# Varying an antibody against a FeoB helical domain

The target is the FeoB cytosolic helical domain-containing protein from Methanothrix, possibly just one domain of it.

Target sequence: MPFIPAAASCGVLRLKINKVEEVIKECTALNGKYPKRWLAIKMLEGDERVMEQTRADLSSSQLAKILCIIKAGEAAIK

Starting antibody Fv, numbered sequentially along each chain: VH: QVQLVESGGGVVQPGRSLRLSCAASGFSRGWYAIHWVRQAPGKGLEWVALIDLSRPNEYYADSVKGRFTISRDNSKNTVYLQVNTLRAEDTALYYCARGPVAGNILDILMIDYWGQGTLVTVSS VL: QSVLTQPPSVSAAPGQMVTISCSGSSSNIGSNSVSWYQHLPGTAPKLLIYDNDVRDSGIPDRFSGSKSGTSVTLGITGLQTGDEADYYCGTADSSPHSFVFGGGTKLTVL

Predicted starting complex, target first:
Amino acid sequence: MPFIPAAASCGVLRLKINKVEEVIKECTALNGKYPKRWLAIKMLEGDERVMEQTRADLSSSQLAKILCIIKAGEAAIK
Amino acid sequence: QVQLVESGGGVVQPGRSLRLSCAASGFSRGWYAIHWVRQAPGKGLEWVALIDLSRPNEYYADSVKGRFTISRDNSKNTVYLQVNTLRAEDTALYYCARGPVAGNILDILMIDYWGQGTLVTVSS
Amino acid sequence: QSVLTQPPSVSAAPGQMVTISCSGSSSNIGSNSVSWYQHLPGTAPKLLIYDNDVRDSGIPDRFSGSKSGTSVTLGITGLQTGDEADYYCGTADSSPHSFVFGGGTKLTVL
């Protein structure tokens, strides 16, 4: 994991990674291009290069799902 | 964290120009565009223009093509809308707003953050 | 006239439900996903629904969306006085390539 989350939020981060990874698994245009869990982590980190490079391979619906997962739980982590 | 703050509105005579600014910070730019959306008094929302924050792509509504120019300076986290040859019907509250972009920048309208707007009044 | 047609107003009492329709064409609603926005007086618009029927984060399940052919519908149940606002549908339009909003619907909660 490229960053250290707060201890109280460790399970929430893992759930987000799992949810993003499930969207990536459904995206056939990304098959074989990246390790899927690594890609999920990079998307959650907001890595601009990875985000720009994968943009053409995501459908609008897949992109929207991933963005919603990234946004979710920020208020709930409190 | 996401902040969108418009500025540069004012009262101008027809035929004049203004430069609107949108300070856009608190998010990674790779999947986003900035839209300008306006609302004339007593009217609904009207999409005006957008700019891709990662690629050199800009698009305009037909009502403003040739008169408005959108641009960005990523080093300042700022998007600009140059509004030229203003007409009475351009009087509106102008919002900057963030939305995702997919492979085709015109595929999705999902504006998830909006500024508070800057008022442009075109009056003789 | 807006490319997307919405009723200008709807009203109902607290606790009741309303639907707000938005009609378009094959080049916009028929080909593209639709989003819904709430615009409370004196504030910025707020995303309610995207991808036709998916609630944005933090939007209560009293808000729902649906799509049939070239039309979409926003449903609001359990109406509260705080729901009094203007509501807009929005989508991409592939002919011409642009984005469009409906004309808006003013919801009054009596």
């Amino acid at each position: 994991m490229p960053f250290i989350p707060a201890a109280a939020s460790c399970g929430v981060l893992r759930l987000k990674i799992n949810k993003v990874e499930e969207v990536i698994k459904e995206c056939t245009a990304l098959n074989g291009k990246y390790p899927k869990r690594w890609l999920a982590i990079k998307m959650l980190e907001g890595d601009e290069r990875v985000m720009e490079q994968t943009r053409a391979d995501l459908s609008s619906s897949q992109l929207a799902k991933i963005l919603c997962i990234i946004k979710a739980g920020e208020a709930a982590i409190k | 964290q996401v902040q969108l703050v418009e500025s540069g509105g004012g009262v101008v005579q027809p035929g004049r120009s203004l430069r609107l600014s949108c300070a856009a910070s608190g998010f990674s730019r790779g999947w986003y565009a900035i839209h300008w959306v306006r609302q004339a008094p007593g009217k609904g929302l009207e999409w005006v223009a957008l700019i891709d924050l990662s690629r050199p792509n800009e698009y305009y509504a037909d009502s403003v093509k040739g008169r408005f120019t959108i641009s960005r300076d990523n080093s300042k986290n700022t998007v600009y809308l140059q509004v030229n040859t203003l007409r009475a019907e351009d009087t509106a509250l102008y919002y900057c707003a963030r939305g995702p972009v997919a492979g085709n920048i015109l595929d999705i309208l999902m504006i998830d953050y909006w500024g508070q707007g800057t008022l442009v009044t075109v009056s003789s | 006239q807006s490319v997307l047609t919405q009723p200008p107003s709807v009203s109902a009492a607290p606790g009741q439900m309303v639907t707000i329709s938005c009609s378009g064409s094959s080049s916009n609603i028929g080909s593209n996903s639709v989003s819904w926005y709430q615009h409370l007086p004196g504030t910025a618009p707020k995303l309610l629904i995207y991808d036709n029927d998916v609630r944005d984060s933090g939007i209560p399940d009293r808000f729902s969306g649906s799509k049939s052919g070239t039309s979409v519908t926003l449903g609001i149940t359990g109406l509260q006085t705080g729901d009094e606002a203007d509501y807009y549908c929005g989508t991409a339009d592939s002919s011409p390539h642009s984005f469009v909003f409906g004309g808006g619907t003013k919801l009054t909660v009596l």

Nothing here is measured in a lab: every structure and every outcome is a computer prediction.

## 1. Light Asp56

With glutamate in place of light Asp56, in CDR-L2, predicted binding is essentially unaffected. Aspartate forms a salt bridge with target Lys71, and glutamate, one carbon longer, does the same. Either reach seems to suit this flexible lysine. The starting design remains the template, the best design so far, on which the next variant is built.

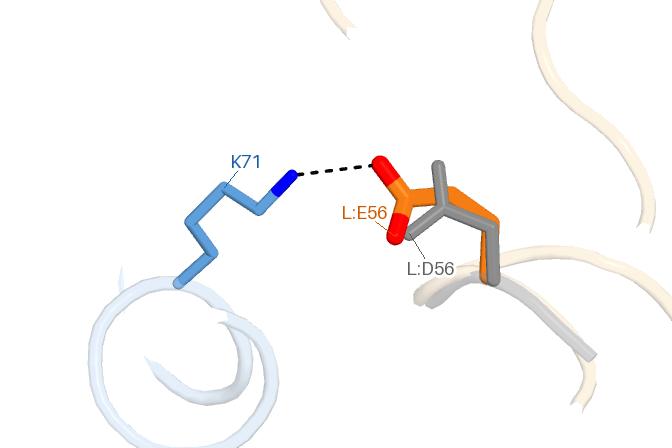
Glutamate in place of light Asp56 near target Lys71, with the old side chain gray, the new one orange and the target blue. In every panel, a dashed line is a polar contact in that particular model; a bond that most other predictions lack is treated as absent in the text.

## 2. Heavy Tyr32 and Asp52

Against the template, leucine in place of heavy Tyr32 (CDR-H1) and glutamate in place of heavy Asp52 (CDR-H2) are predicted to make a better binder. Tyr32 rests against target Leu67, whereas leucine has no steady contact. Glu52 keeps the salt bridge to target Arg55.

Nearby, heavy Arg55 gains packing against target Glu52, while heavy Ser28 and Pro100 lose some of theirs. The longer acid may let CDR-H2 sit more comfortably, but neither swap can be credited alone. Both go forward in the new template.

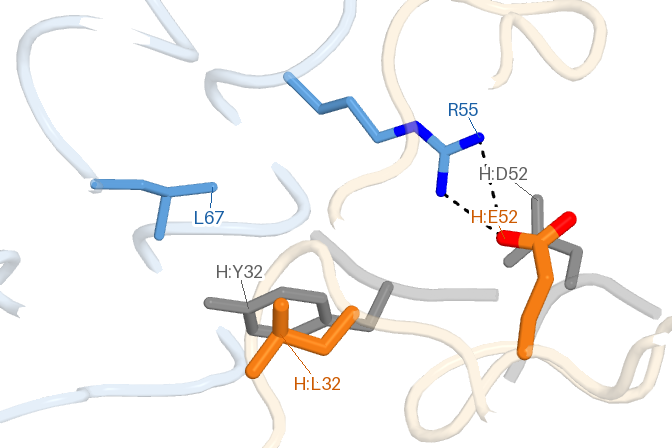
Leucine in place of heavy Tyr32 and glutamate in place of heavy Asp52, with target Arg55 and Leu67.

## 3. Heavy Arg29 and Asp107

Asparagine in place of heavy Arg29 (CDR-H1) and serine in place of heavy Asp107 (CDR-H3) should, by the prediction, leave the binder sticking much as before. Asn29 still touches target Glu48 but cannot form arginine's salt bridge, and Ser107 drops the hydrogen bond to target Ser60.

New hydrogen bonds, from heavy Ser54 to target Glu48 and from the heavy Ile105 backbone to target Arg55, may compensate. The template stays.

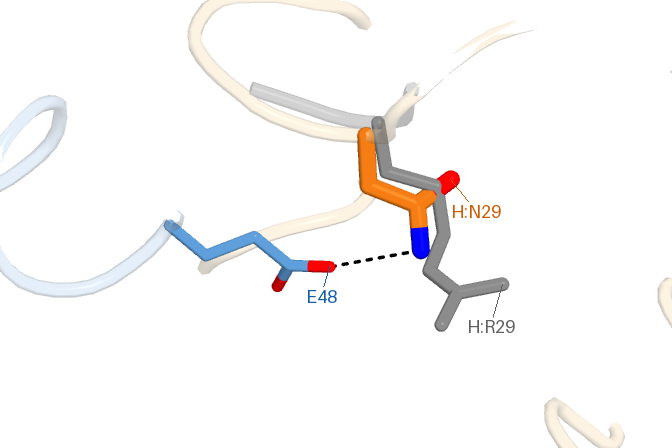
Asparagine in place of heavy Arg29, with target Glu48.

## 4. Heavy Ala102

With leucine in place of heavy Ala102, in CDR-H3, predicted binding suffers badly. Alanine sits against target Ser60 and hydrogen-bonds through its backbone to target Arg55. Leucine reaches target Leu63 as well, but the backbone bond passes to heavy Val101. Light Tyr50 also loses target Ala64, and light Asp51 loses target Ser61.

The extra bulk probably shifts the loop and disturbs the light chain's seating, so an added hydrophobic contact need not be a gain. Alanine stays.

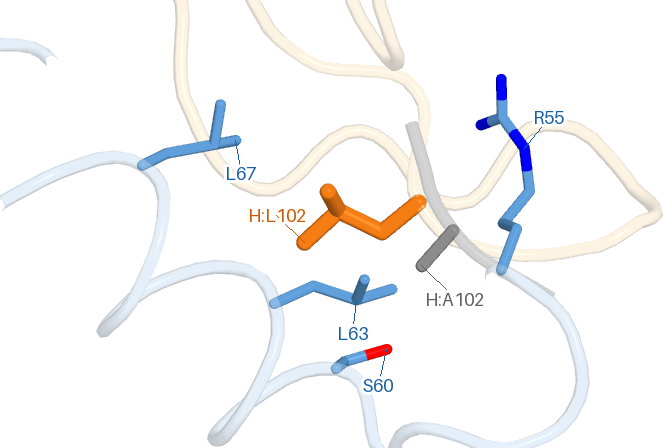
Leucine in place of heavy Ala102, with target Arg55, Ser60, Leu63 and Leu67.

## 5. Heavy Asp112 and light Tyr50

Glutamate in place of heavy Asp112 (CDR-H3) and asparagine in place of light Tyr50 (framework) are predicted to make a far poorer binder. In the template, Asp112 only grazes target Lys71, and Tyr50 lies against target Ala64.

The variant cannot be placed reliably on the target, so its contacts are unknown. Losing the ring's broad surface could matter, as could lengthening the acid. Neither swap is kept.

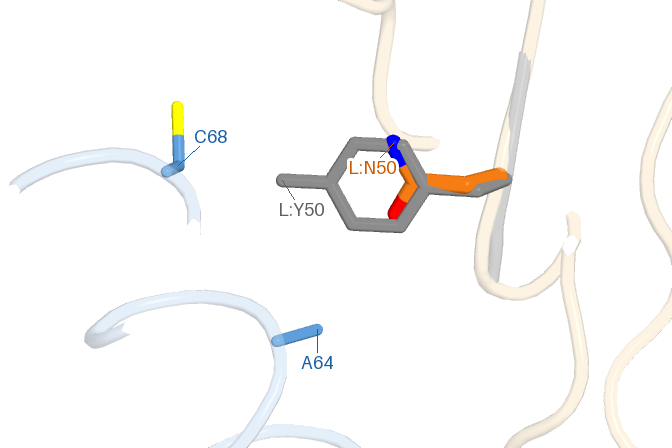
Asparagine in place of light Tyr50, overlaid on the template's pose, with target Ala64 and Cys68.

## 6. Heavy Phe27 and Glu52

Put simply, asparagine in place of heavy Phe27 (CDR-H1) and tyrosine in place of heavy Glu52 make the predicted grip much weaker. Phe27 only brushes target Glu74, while Glu52 pairs with target Arg55.

No dependable arrangement emerges. Tyrosine removes the charge that complements the arginine, and a phenylalanine at this point in CDR-H1 often supports the loop from within, so either swap could be responsible. The template stands.

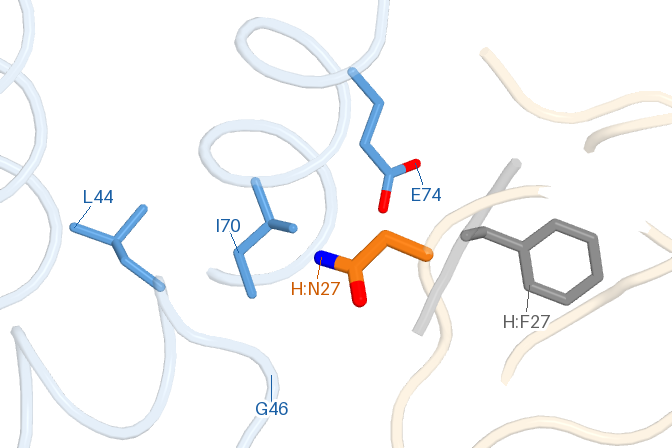
Asparagine in place of heavy Phe27, overlaid on the template's pose, with target Leu44, Gly46, Ile70 and Glu74.

## 7. Heavy Leu106 and Asp107

With tryptophan in place of heavy Leu106 and phenylalanine in place of heavy Asp107, predicted binding falls sharply. In the template's CDR-H3, Leu106 skims target Arg55 and Asp107 hydrogen-bonds to target Ser60.

The variant's position is uncertain. Since variant 3 gives up that hydrogen bond at no evident cost, a likelier explanation is that adjacent aromatic rings crowd or reshape the loop. Both swaps are dropped.

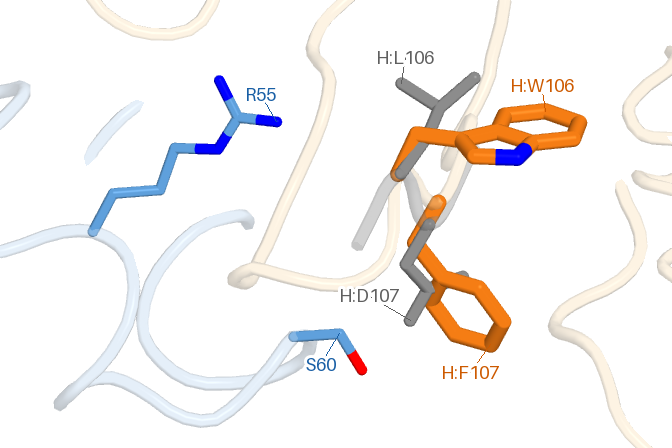
Tryptophan in place of heavy Leu106 and phenylalanine in place of heavy Asp107, with target Arg55 and Ser60.

## 8. Heavy Arg55 and Asp107

Against the template, tyrosine in place of heavy Arg55 (CDR-H2) and leucine in place of heavy Asp107 are expected to leave a much poorer binder. Heavy Arg55 forms a salt bridge with target Glu52 and lies against target Arg55, despite their like charges.

The swaps remove both that bridge and the acid that bonds to target Ser60. With no trustworthy placement to inspect, this variant cannot separate their effects. The template is unchanged.

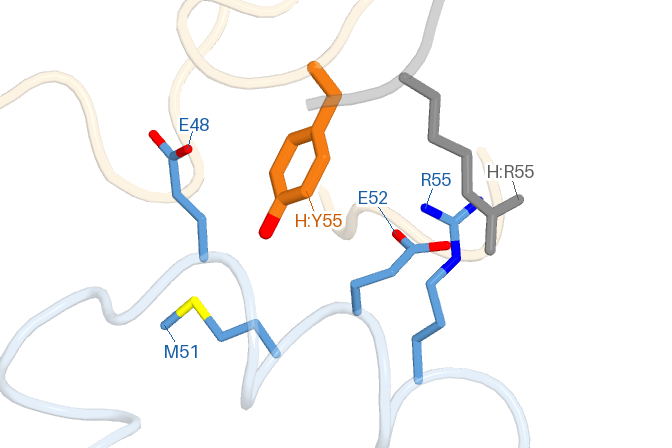
Tyrosine in place of heavy Arg55, with target Glu48, Met51, Glu52 and Arg55.

## 9. Heavy Gly26 and Leu109

Glutamate in place of heavy Gly26 (CDR-H1) and valine in place of heavy Leu109 (CDR-H3) make the binder stick far less tightly in the prediction. Gly26 sits at the fringe near target Glu74, and Leu109 leans on target Ser60.

The complex takes no reliable shape. Glutamate might repel target Glu74 or strain a turn that needs glycine, and the shorter valine might fall short of target Ser60. Neither goes forward.

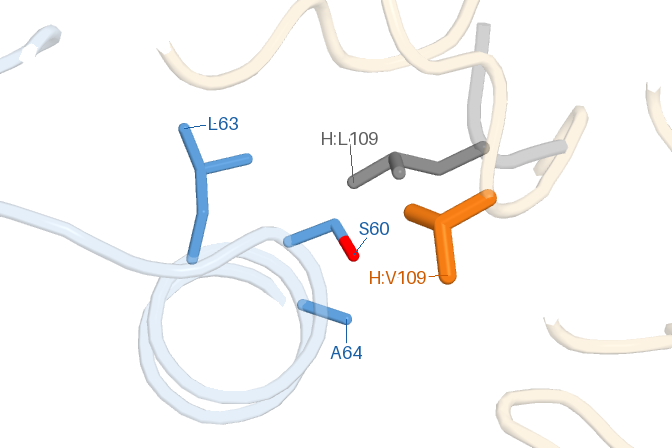
Valine in place of heavy Leu109, with target Ser60, Leu63 and Ala64.

## 10. Heavy Arg55 and Ala102

With lysine in place of heavy Arg55 and isoleucine in place of heavy Ala102, predicted binding suffers greatly. No convincing pose shows what becomes of the bridge to target Glu52 or the backbone bond to target Arg55.

Lysine keeps the charge but lacks arginine's flat, hydrogen-bonding tip. Isoleucine adds bulk where leucine fares poorly, so it could explain the result without lysine contributing. The template stays.

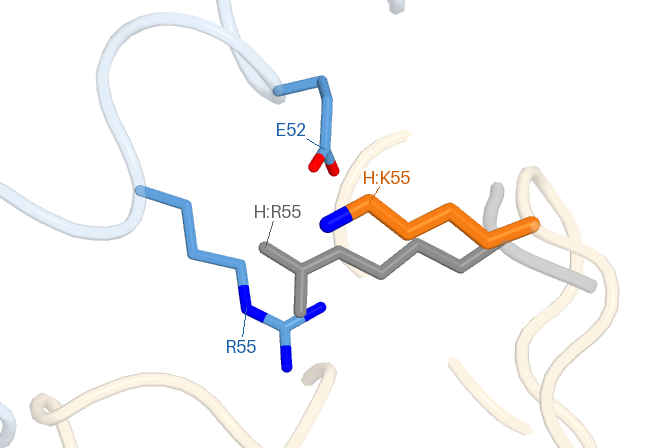
Lysine in place of heavy Arg55, overlaid on the template's pose, with target Glu52 and Arg55.

## 11. Heavy Ser28

Against the template, valine in place of heavy Ser28, in CDR-H1, is predicted to give a far poorer binder. Serine touches Gly46, in a target loop. Valine keeps that contact, adds target Met51 and Ile70, and makes a backbone hydrogen bond to target Glu74.

These richer contacts do not explain the loss, though a branched side chain may distort the loop. Serine is retained.

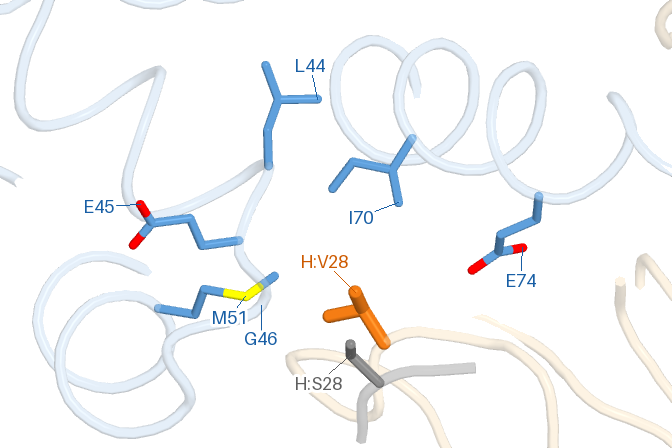
Valine in place of heavy Ser28, with target Gly46, Met51, Ile70 and Glu74.

## 12. Heavy Arg55

Put simply, tyrosine in place of heavy Arg55, this time alone, greatly loosens the predicted hold. The ring still lies against target Glu52 and Arg55, but the salt bridge is gone. Added packing by heavy Ser54 and Pro100 does not make up the difference.

Pairing with target Glu52 therefore seems worth more than relief from the neighboring positive charge. This swap could also account for variant 8 by itself. Arginine stays.

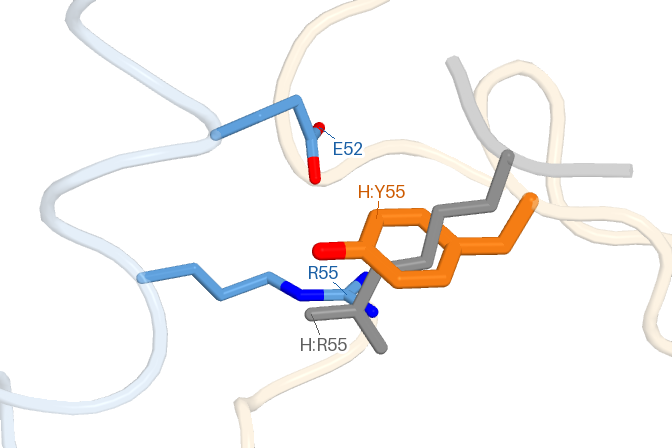
Tyrosine in place of heavy Arg55, with target Glu52 and Arg55.

## 13. Heavy Ala102

With aspartate in place of heavy Ala102, predicted binding drops steeply, and the binder has no credible placement. An acid might seem a natural partner for target Arg55, but alanine engages that residue through its backbone.

Taken with the leucine and isoleucine variants, this suggests a snug site with little room beyond a methyl group. Burying a charge there may add to the cost. Alanine remains.

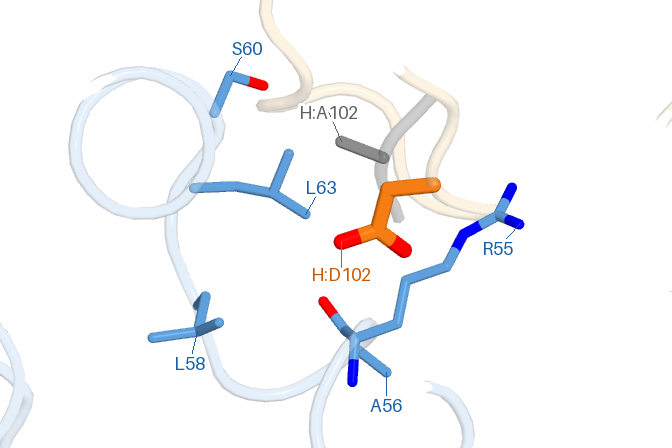
Aspartate in place of heavy Ala102, overlaid on the template's pose, with target Arg55, Ala56, Leu58, Ser60 and Leu63.

## 14. Heavy Asp112

Against the template, tryptophan in place of heavy Asp112 is expected to make a much weaker binder. The aspartate's contact with target Lys71 is marginal, and the variant yields no reliable contacts to compare.

Aspartate here often helps shape the base of CDR-H3. A need for this short acid would also fit variant 5, although glutamate is not tested alone. The swap is discarded.

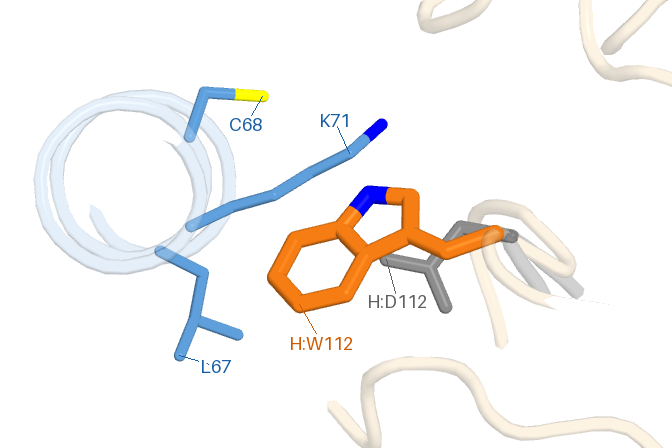
Tryptophan in place of heavy Asp112, with target Leu67, Cys68 and Lys71.

## 15. Heavy Arg98 and Leu106

Threonine in place of heavy Arg98 and glutamine in place of heavy Leu106, both in CDR-H3, make the modelled binder stick much less tightly. The original residues only graze target Glu74 and Arg55, respectively, and the variant settles into no dependable pose.

Such light contacts explain little. Arg98 may brace the loop with heavy Asp112, a common antibody arrangement, but the glutamine could also be at fault. The template holds.

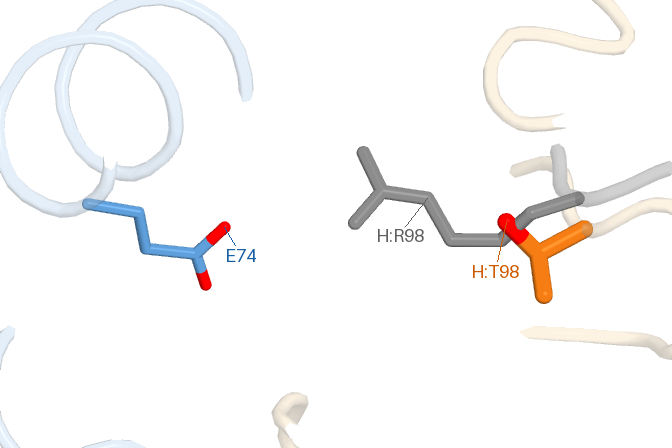
Threonine in place of heavy Arg98, with target Glu74.

## 16. Light Phe99

With tyrosine in place of light Phe99, in CDR-L3, predicted binding improves. Neither ring steadily touches the target. Elsewhere, the heavy Ile105 backbone gains a hydrogen bond to target Arg55, and heavy Arg98 approaches the like-charged target Lys71. Heavy Ser28, light Tyr50 and light Asp51 lose contacts with target Gly46, Ala64 and Ser61, respectively.

These mixed changes do not clearly explain the gain; the added hydroxyl may act indirectly, by adjusting how CDR-H3 sits. This variant becomes the template.

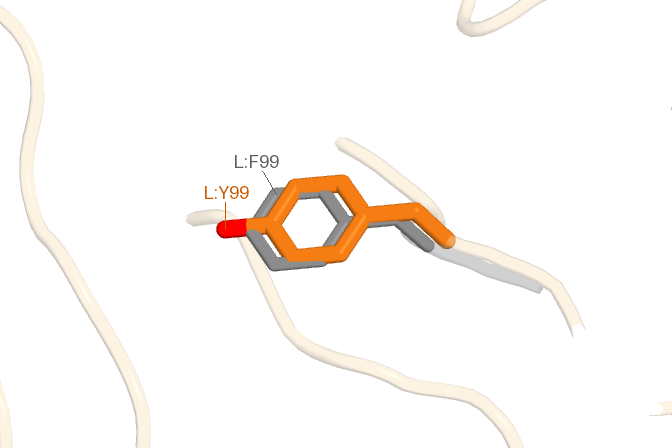
Tyrosine in place of light Phe99, with no target residue close enough to draw.

## What this target wants from a binder

The best design overall carries heavy Leu32, heavy Glu52 and light Tyr99. It is predicted to bind far better than the start, with moderate confidence in the modelled interface.

Final sequence: VH: QVQLVESGGGVVQPGRSLRLSCAASGFSRGWLAIHWVRQAPGKGLEWVALIELSRPNEYYADSVKGRFTISRDNSKNTVYLQVNTLRAEDTALYYCARGPVAGNILDILMIDYWGQGTLVTVSS VL: QSVLTQPPSVSAAPGQMVTISCSGSSSNIGSNSVSWYQHLPGTAPKLLIYDNDVRDSGIPDRFSGSKSGTSVTLGITGLQTGDEADYYCGTADSSPHSYVFGGGTKLTVL

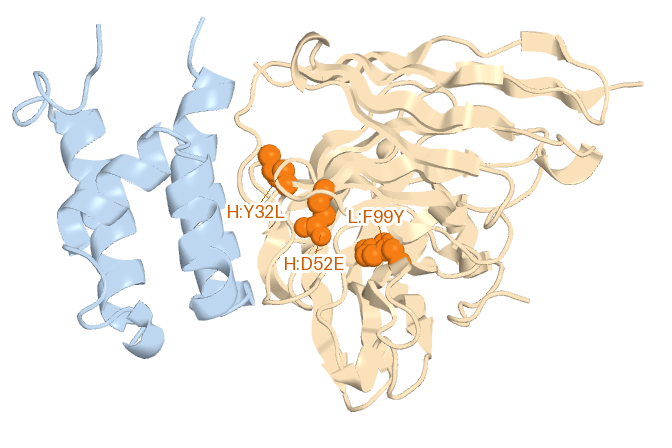
The whole final complex, with the target pale blue, the binder pale orange and side chains that differ from the start as orange spheres.

The predictions favor a heavy-chain grip on the target's helices. Heavy Trp31, never varied, supplies a large aromatic anchor against target Met43, Met51, Leu58, Leu63, Ile66 and Leu67. Target Arg55 is the polar hub, met by an acid at heavy position 52 and by the backbone of heavy Ala102, Gly103 and Ile105. Heavy Pro100, Val101 and Leu109 add nonpolar packing.

They also favor arginine at heavy 55 for target Glu52, aspartate at heavy 112 for target Lys71, alanine at heavy 102, serine over valine at heavy 28, and tyrosine at light 99. Light 56 accepts either acid, and heavy 29 and 107 tolerate smaller neutral polar residues, at least together.

The swaps to avoid, on these predictions, add bulk or charge at heavy 102 or put an aromatic ring at heavy 55 or 112. Even residues that hardly touch the target deserve care, since they may hold the binding loops in shape.